# Mutating a minibinder against NADH-quinone oxidoreductase subunit 2

The starting design was a 69-residue helical minibinder resting three of its helices on bacterial NADH-quinone oxidoreductase subunit 2. All structures and reported effects came from computational prediction, not measurement.

Target sequence: MAVLTEEMRQEAERIIAQYPQRKAAIMPLLWLVQERFGYIPHEAVPEIADLADTTPVHVEAIIKFYEMFHDHPVGKCQLMLCTNISCLLWGADKTLQKLKEVLGVEVGETTPDGLFTLEEFECLAACDKAPVLLVNAVELLEKVTPDKVEQIIAELRQRYGNGAQALIGQGQ

Starting design: SSEEYERFERSLKISEKLLKEAEKEGSDESWKKLVNFLKSLPEKFEKRITEILLYRYRPKELMYYLMVH

Computed backbone of the complex, before any changes:
């Protein structure tokens, strides 16, 4: 029934103690859970809400609002390629094709080893930065031409394939 | 568009300035000023800029004011 272990609950209480009100800890608690499980299990939402002295609806709203939080399983390394019109003009479609070839997946799919999930997104970057690849919602790679894809994937596989945790939860 | 991107960059720079001022001053009013500015932005700017501030600076006080105020 309980998703959070006793160890996780003790760490959650240490985090909450840093704030004047428990509700302020929602995002750090989401990071704690996502680092452990790779996403926010739906069953964890009521547990997080209880710890933060708030409602499950409030916690869900935060998860839905921020792209850095995942409410479903994703690979340890979420790759989002910008495919808005300005990025397509700078060859993002060719980079997307190369990513599909190297990873062996289509958009929306996760590699069989569970390491990479390939997605599209709409960035706010100017055309002089395209093609743009966002890694785990926070690391922005610019000018990702098709010839760079194999090296980028190899470096990410080394970084995340050895059990490294997602960067979003590491910022303490 | 480049006009939209320029507005985004200006908003981000203002947000970073307000964050640095709030960290230095430490007052309730200075933190509320930052949060109010973020909330005055179009939703997509607010969302992305807030995520950038959280990632770059890990500001405990901002998280408090975002959730409580």
């Amino acid at each position: 029934m309980a998703v959070l272990t006793e160890e996780m609950r003790q760490e959650a209480e240490r985090i909450i103690a840093q704030y004047p009100q428990r509700k302020a800890a929602i995002m750090p608690l989401l990071w704690l859970v996502q680092e452990r499980f790779g996403y926010i299990p739906h069953e964890a939402v009521p547990e997080i809400a209880d710890l933060a002295d708030t409602t499950p609806v409030h916690v869900e709203a935060i998860i839905k609002f921020y792209e850095m939080f995942h409410d479903h399983p994703v690979g340890k390394c979420q790759l989002m390629l910008c495919t808005n019109i300005s990025c397509l003009l700078w060859g993002a479609d060719k980079t997307l094709q190369k990513l599909k070839e190297v990873l062996g997946v289509e958009v929306g799919e996760t590699t069989p080893d569970g390491l990479f999930t390939l997605e599209e997104f709409e960035c706010l970057a100017a055309c002089d930065k395209a093609p743009v690849l966002l890694v785990n919602a926070v690391e922005l790679l610019e000018k990702v031409t098709p010839d760079k894809v194999e090296q980028i994937i190899a470096e990410l596989r080394q970084r995340y394939g050895n059990g490294a945790q997602a960067l979003i939860g590491q910022g303490q | 568009s480049s006009e939209e991107y320029e507005r985004f960059e200006r908003s981000l720079k203002i947000s970073e300035k307000l964050l640095k001022e709030a960290e230095k001053e430490g007052s309730d009013e200075s933190w509320k000023k930052l949060v109010n500015f973020l909330k005055s932005l179009p939703e997509k700017f607010e969302k992305r800029i807030t995520e950038i501030l959280l990632y770059r600076y890990r500001p405990k006080e901002l998280m408090y004011y975002l959730m409580v105020h």

Helix 1 of the binder touched the target's Leu124. Helix 3 ran past the same leucine and along the target's Phe65 to Met68, while helix 4 covered the target's Gln18 to Trp31. Each round mutated the parent sequence, meaning the best design so far. Throughout, mutated residues are the binder's and the partners they contact are the target's.

## Round 1: F8W/R58Y

Binder Phe8 lay against target Leu124, and Arg58, in a binder loop, grazed Trp31. Edited by F8W/R58Y, the binder was predicted to bind about as strongly, so the parent sequence stayed. Trp8 kept the leucine contact and Tyr58 met Trp31 and Gly169. The new rings apparently fitted without adding much.

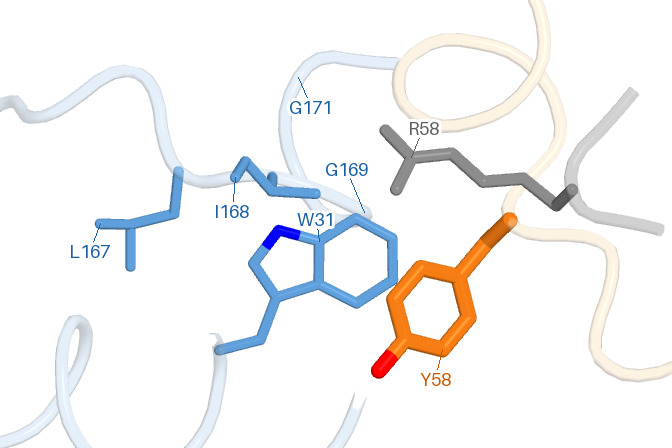
R58Y near target Trp31 and Gly169, with the old side chain gray, the new one orange and target residues blue. Each close-up shows one of several predicted models, with close polar atoms joined by dashes; a bond that most other predictions lack is treated as absent in the text.

## Round 2: E51F/M67E

Binder Glu51 touched target Tyr66 and hydrogen-bonded to the backbone of Glu67 and Met68. Binder Met67 sat among Lys23, Ala24, Ile26 and Ile62. E51F/M67E was expected to weaken the complex and was dropped. The model could not place this variant reliably, so lost hydrogen bonds and a charge in a largely nonpolar site were only possible explanations.

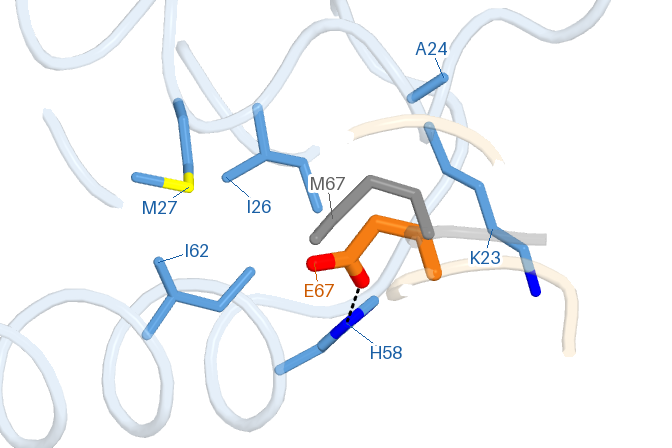
M67E with target Lys23, Ala24, Ile26 and Ile62.

## Round 3: K47L

Binder Lys47 leaned on target Phe65 and formed a salt bridge with Glu67. Variant K47L gave predicted affinity parity and was not kept. Leu47 touched Phe65 and Tyr66, and binder helix 1 gained contacts. The salt bridge seemed dispensable.

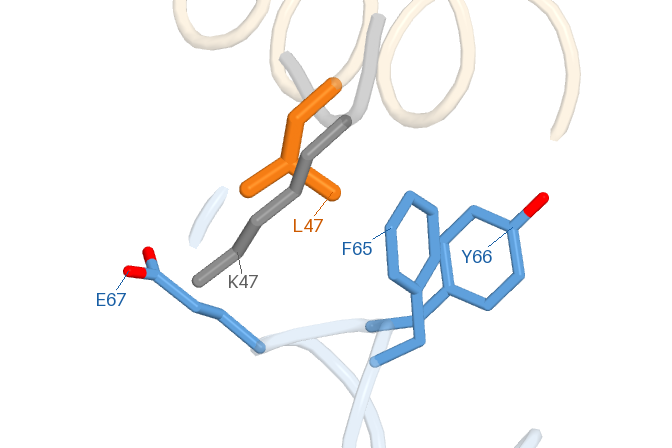
K47L beside target Phe65, Tyr66 and Glu67.

## Round 4: E51H

Binder Glu51 made its backbone hydrogen bonds close to the like charge of target Glu67. Predicted binding after E51H was tentatively unchanged, and the parent sequence stood. His51 bonded to the backbone of Met68 and Asn136 and touched Ala137 and Val138. Losing the Lys47 salt bridge and the contact between binder Leu54 and target Met27 may have offset any relief from repulsion.

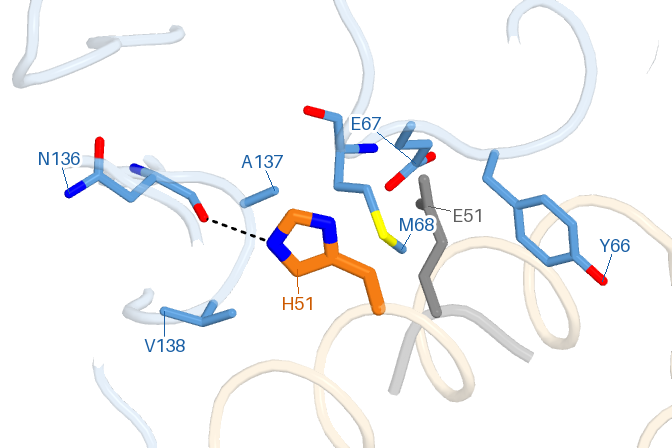
E51H among target Glu67, Met68, Asn136 and Val138.

## Round 5: R48E/R58L

Binder Arg48 paired with target Glu67, while Arg58 brushed Trp31. The computed call for R48E/R58L was that binding went down, and the pair was discarded. Leu58 rested on Trp31, but Glu48 only skimmed Leu124. Reversing a charge that had complemented Glu67 was a plausible cause, though not isolated.

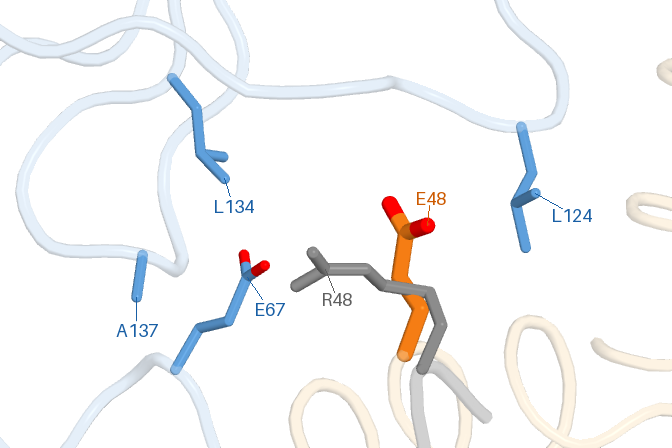
R48E with target Glu67 and Leu124.

## Round 6: E51W/Y64N

Binder Glu51 bonded to the target backbone, and binder Tyr64 covered Pro20, Gln21 and Ala24. Per the model, E51W/Y64N probably impaired recognition, so it was set aside. Trp51 reached Met68, Leu134 and Ala137, trading the original hydrogen bonds for one to the Ala137 backbone. The smaller Asn64 lost Gln21, and the Lys47 salt bridge disappeared. Either mutation could have been responsible.

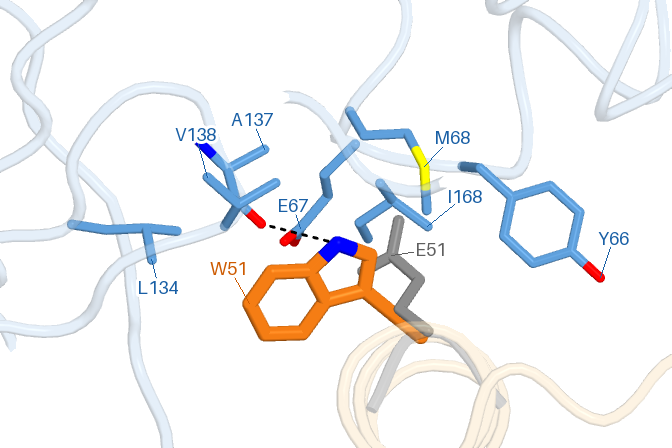
E51W near target Met68, Leu134 and Ala137.

## Round 7: E4R/V68A

Binder Glu4 had no stable partner, and binder Val68 touched target Gln21. With E4R/V68A, the binder was predicted to bind more strongly, and this became the parent sequence. Arg4 hydrogen-bonded to the Leu124 backbone, whereas Ala68 hardly reached Gln21. Binder Tyr5 gained Lys129 and binder Leu66 gained Met27. Better anchoring of helix 1 may have explained the gain.

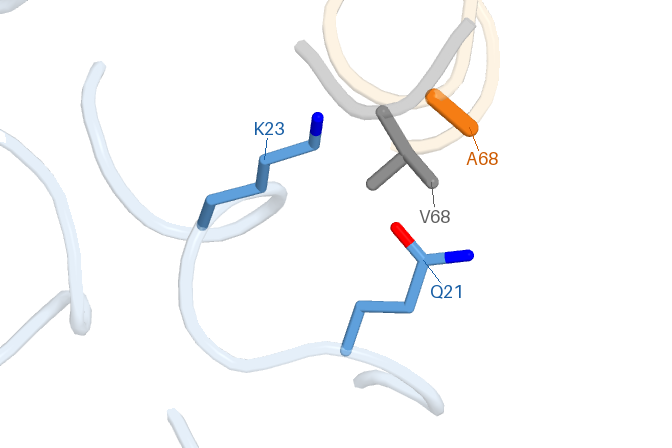
V68A beside target Gln21 and Lys23.

## Round 8: R48Y/Y64W

Binder Arg48 held target Glu67 and the Ala137 backbone, and binder Tyr64 lay over Tyr19, Pro20 and Ala24. R48Y/Y64W was expected to weaken the complex and was not adopted. Trp64 kept the same partners, but Tyr48 touched only Leu124, and binder Leu66 left Met27. The loss of arginine's polar bonds was a likely contributor.

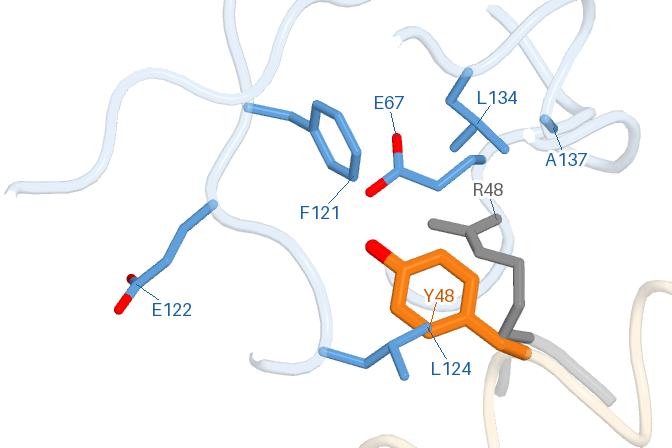
R48Y with target Glu67, Leu124 and Ala137.

## Round 9: E51V/L66Y

Binder Glu51 touched target Tyr66 and Met68 alongside its backbone bonds, and binder Leu66 met Met27. Variant E51V/L66Y gave a large predicted affinity loss and was rejected. Val51 kept the packing but could not hydrogen-bond through its side chain. The binder's new Tyr66 found no lasting partner, and its Met67 also lost Met27. Both sites probably suffered.

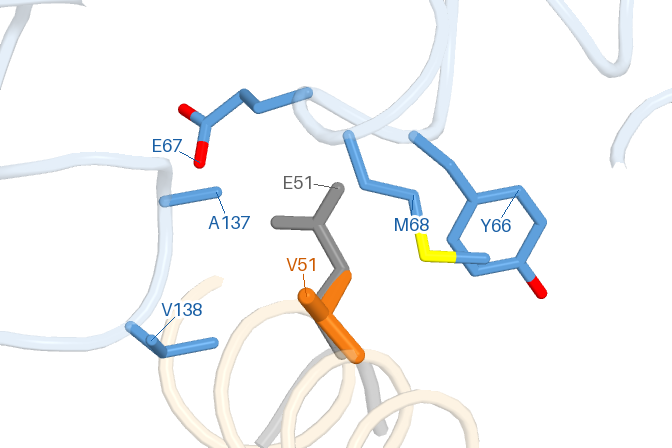
E51V against target Tyr66, Glu67 and Met68.

## Round 10: T50S/E51S

Binder Thr50 rested on target Tyr66, and Glu51 still sat near Glu67. Predicted binding after T50S/E51S was tentatively improved, and both mutations were carried forward. Ser50 kept Tyr66, and Ser51 bonded to the Glu67 backbone. Binder Glu46 gained Phe65, although Lys47 lost its salt bridge. Serine plausibly preserved a hydrogen bond without the repelling charge, but neither mutation was tested alone.

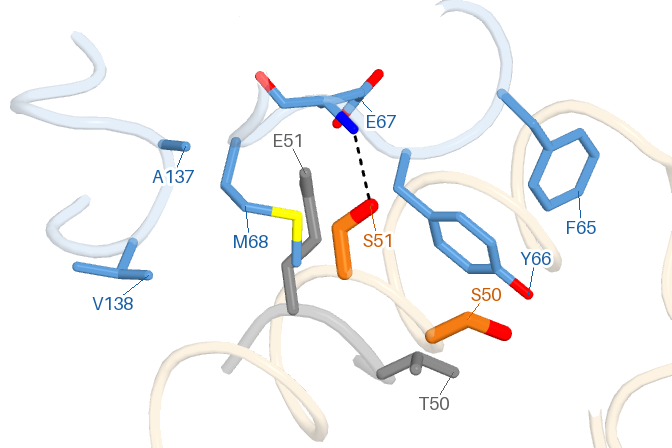
T50S/E51S along target Phe65, Tyr66, Glu67 and Met68.

## Round 11: A68V

Binder Ala68 had no consistent contact with the target. The computed call for the reversion A68V was that binding went up, making it the new parent sequence. Val68 reached Gln21 and Lys23, probably through its extra methyl groups. This suggested that the gain in round 7 had come from E4R.

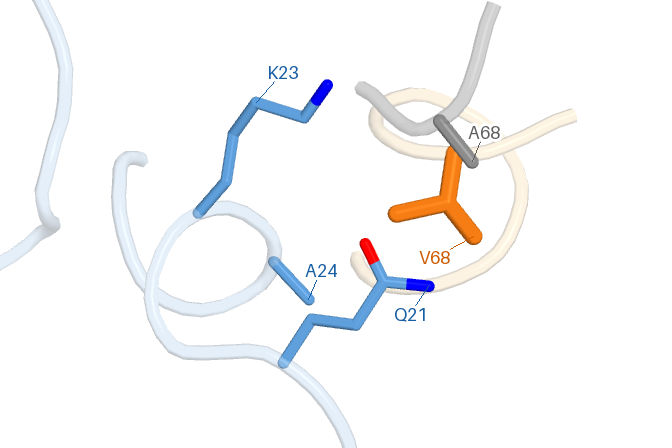
A68V with target Gln21, Lys23 and Ala24.

## Round 12: K44M/K47R

Binder Lys44 paired with target Glu122 and touched Leu124, while Lys47 lay on Phe65. Per the model, K44M/K47R probably left recognition intact, and the parent sequence was retained. Met44 kept only Leu124, while Arg47 bonded to the backbone of Lys64 and Phe65. The changes may have cancelled, or both mattered little.

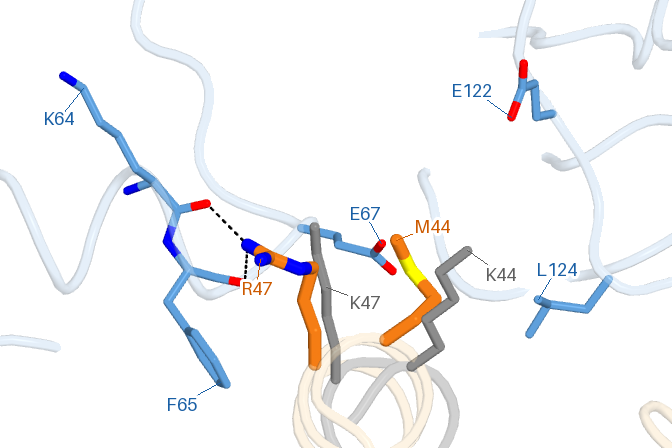
K44M/K47R near target Lys64, Phe65, Glu122 and Leu124.

## Round 13: R58H/Y64H

Binder Arg58 now rested on target Trp31 and paired with Glu35, and binder Tyr64 covered Tyr19, Pro20 and Ala24. Edited by R58H/Y64H, the binder was predicted to bind far less strongly, so neither was kept. His58 lost the salt bridge and His64 lost Ala24. Histidine, smaller and mostly uncharged, seemed a poor substitute at one or both sites.

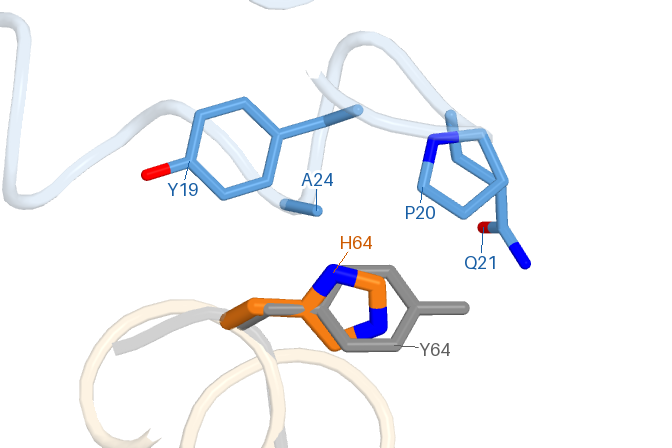
Y64H over target Tyr19, Pro20 and Ala24.

## Round 14: F8Y/Y55I

Binder Phe8 touched target Leu124, and Tyr55 touched Met68 and Val138. F8Y/Y55I was expected to strengthen the complex and became the parent sequence. Tyr8 held the same partner, while Ile55 added Ile168. A branched aliphatic side chain may have suited this nonpolar patch, although the credit could not be separated from F8Y.

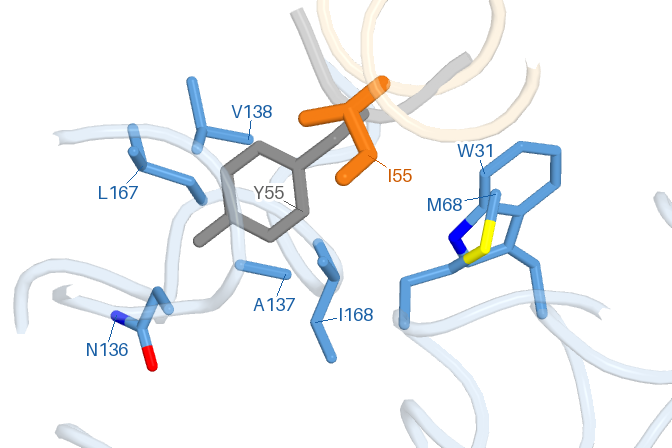
Y55I among target Met68, Val138 and Ile168.

## Round 15: Y8M/M63V

Binder Tyr8 lay on target Leu124, and Met63 spanned Met27, Pro28 and Trp31. Variant Y8M/M63V gave a predicted affinity loss and was dropped. Met8 still met Leu124, and Val63 exchanged Met27 for Tyr19. Despite added contacts elsewhere on helix 4, the shorter valine or the missing ring may have loosened the fit.

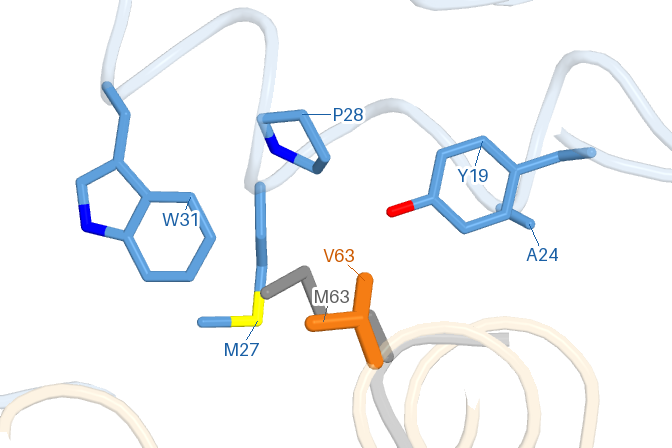
M63V with target Tyr19, Met27, Pro28 and Trp31.

## Round 16: R48N/L66N

Binder Arg48 paired with target Glu67 and touched Leu124, and binder Leu66 rested on Met27. Predicted binding after R48N/L66N was sharply, if tentatively, reduced, and the parent sequence stayed. Asn48 hydrogen-bonded to Glu67 and Asn66 to target Tyr66. These neutral bonds apparently could not replace a salt bridge and a hydrophobic contact.

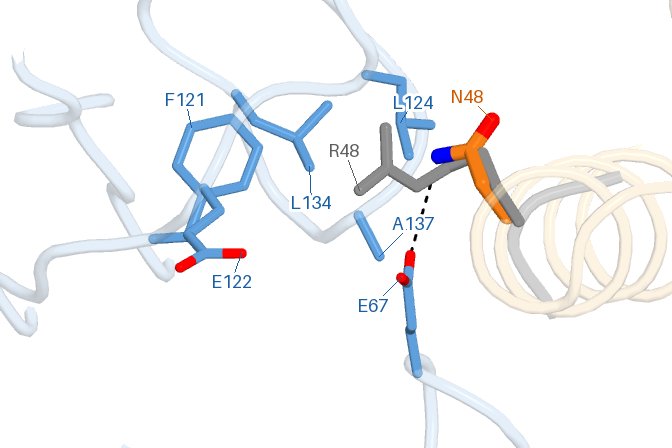
R48N near target Glu67 and Leu124.

## Round 17: V68S

Binder Val68 touched target Gln21. The computed call for V68S was that binding went down, so valine remained. Ser68 made no persistent contact, and binder Tyr64 lost Tyr19. Like alanine, serine was probably too small to reach the target.

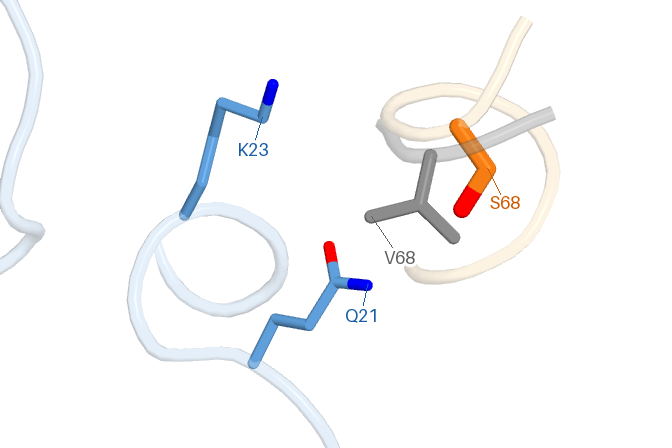
V68S beside target Gln21 and Lys23.

## Round 18: K47L/L54I

Binder Lys47 lay on target Phe65, and Leu54 sat among Met27, Tyr66 and Met68. Per the model, K47L/L54I probably impaired recognition severely, and it was discarded. Leu47 touched Phe65 and Glu67, and Ile54 kept the same partners, while target Trp31 switched from binder Met63 to Ile55. K47L had been neutral in an earlier background, so suspicion fell on the shape of isoleucine, though the contacts hardly explained so large a drop.

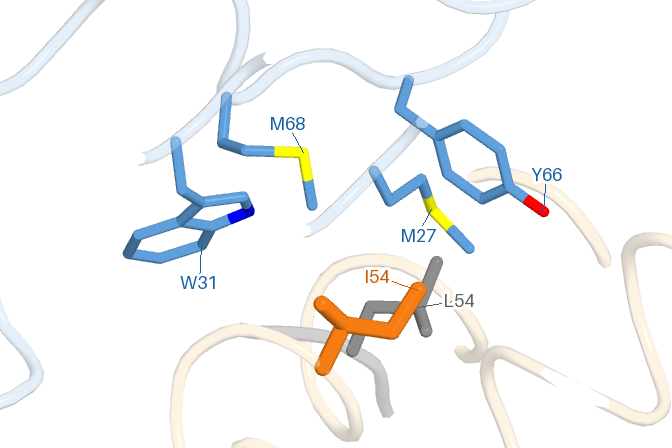
L54I among target Met27, Tyr66 and Met68.

## The final design

The best design came from round 14 and carried E4R/F8Y/T50S/E51S/Y55I. Its interface was modelled with confidence, and its predicted binding was far better than that of the start.

Final design: SSERYERYERSLKISEKLLKEAEKEGSDESWKKLVNFLKSLPEKFEKRISSILLIRYRPKELMYYLMVH

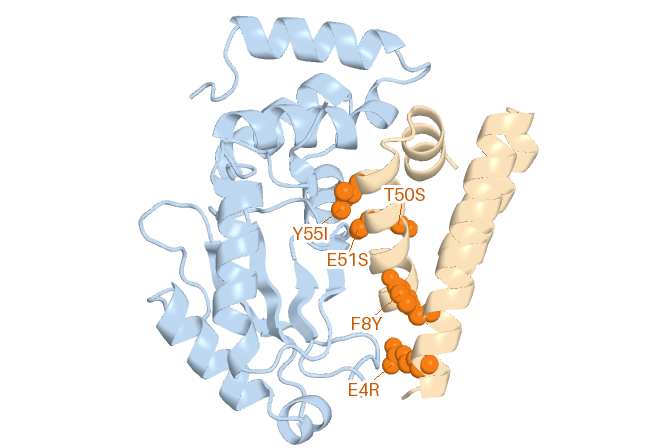
The whole final complex, with the target pale blue, the binder pale orange and side chains that differ from the start as orange spheres.

## What this target wants from a binder

The predictions favored nonpolar side chains around the target's Met27, Trp31 and Met68, supplied by binder Leu54, Ile55, Met63, Leu66 and Met67. Toward the end of helix 4, they favored Tyr64 over target Pro20 and Ala24, and valine rather than alanine or serine at position 68.

Near target Glu67, the preferred arrangement was a positive Arg48 with small polar residues at binder positions 50 and 51, the latter bonding to the backbone. Around target Leu124, it was Arg4 and an aromatic ring at binder position 8. Arg58 was worth keeping beside target Trp31, whereas binder position 47 seemed tolerant.

The predictions argued against removing the charge at binder position 48, putting hydrophobic residues at 51, making 66 or 67 polar, and replacing Leu54, Met63 or Tyr64. These warnings came from paired mutations, so each is less certain than the preference for Val68, which was tested alone.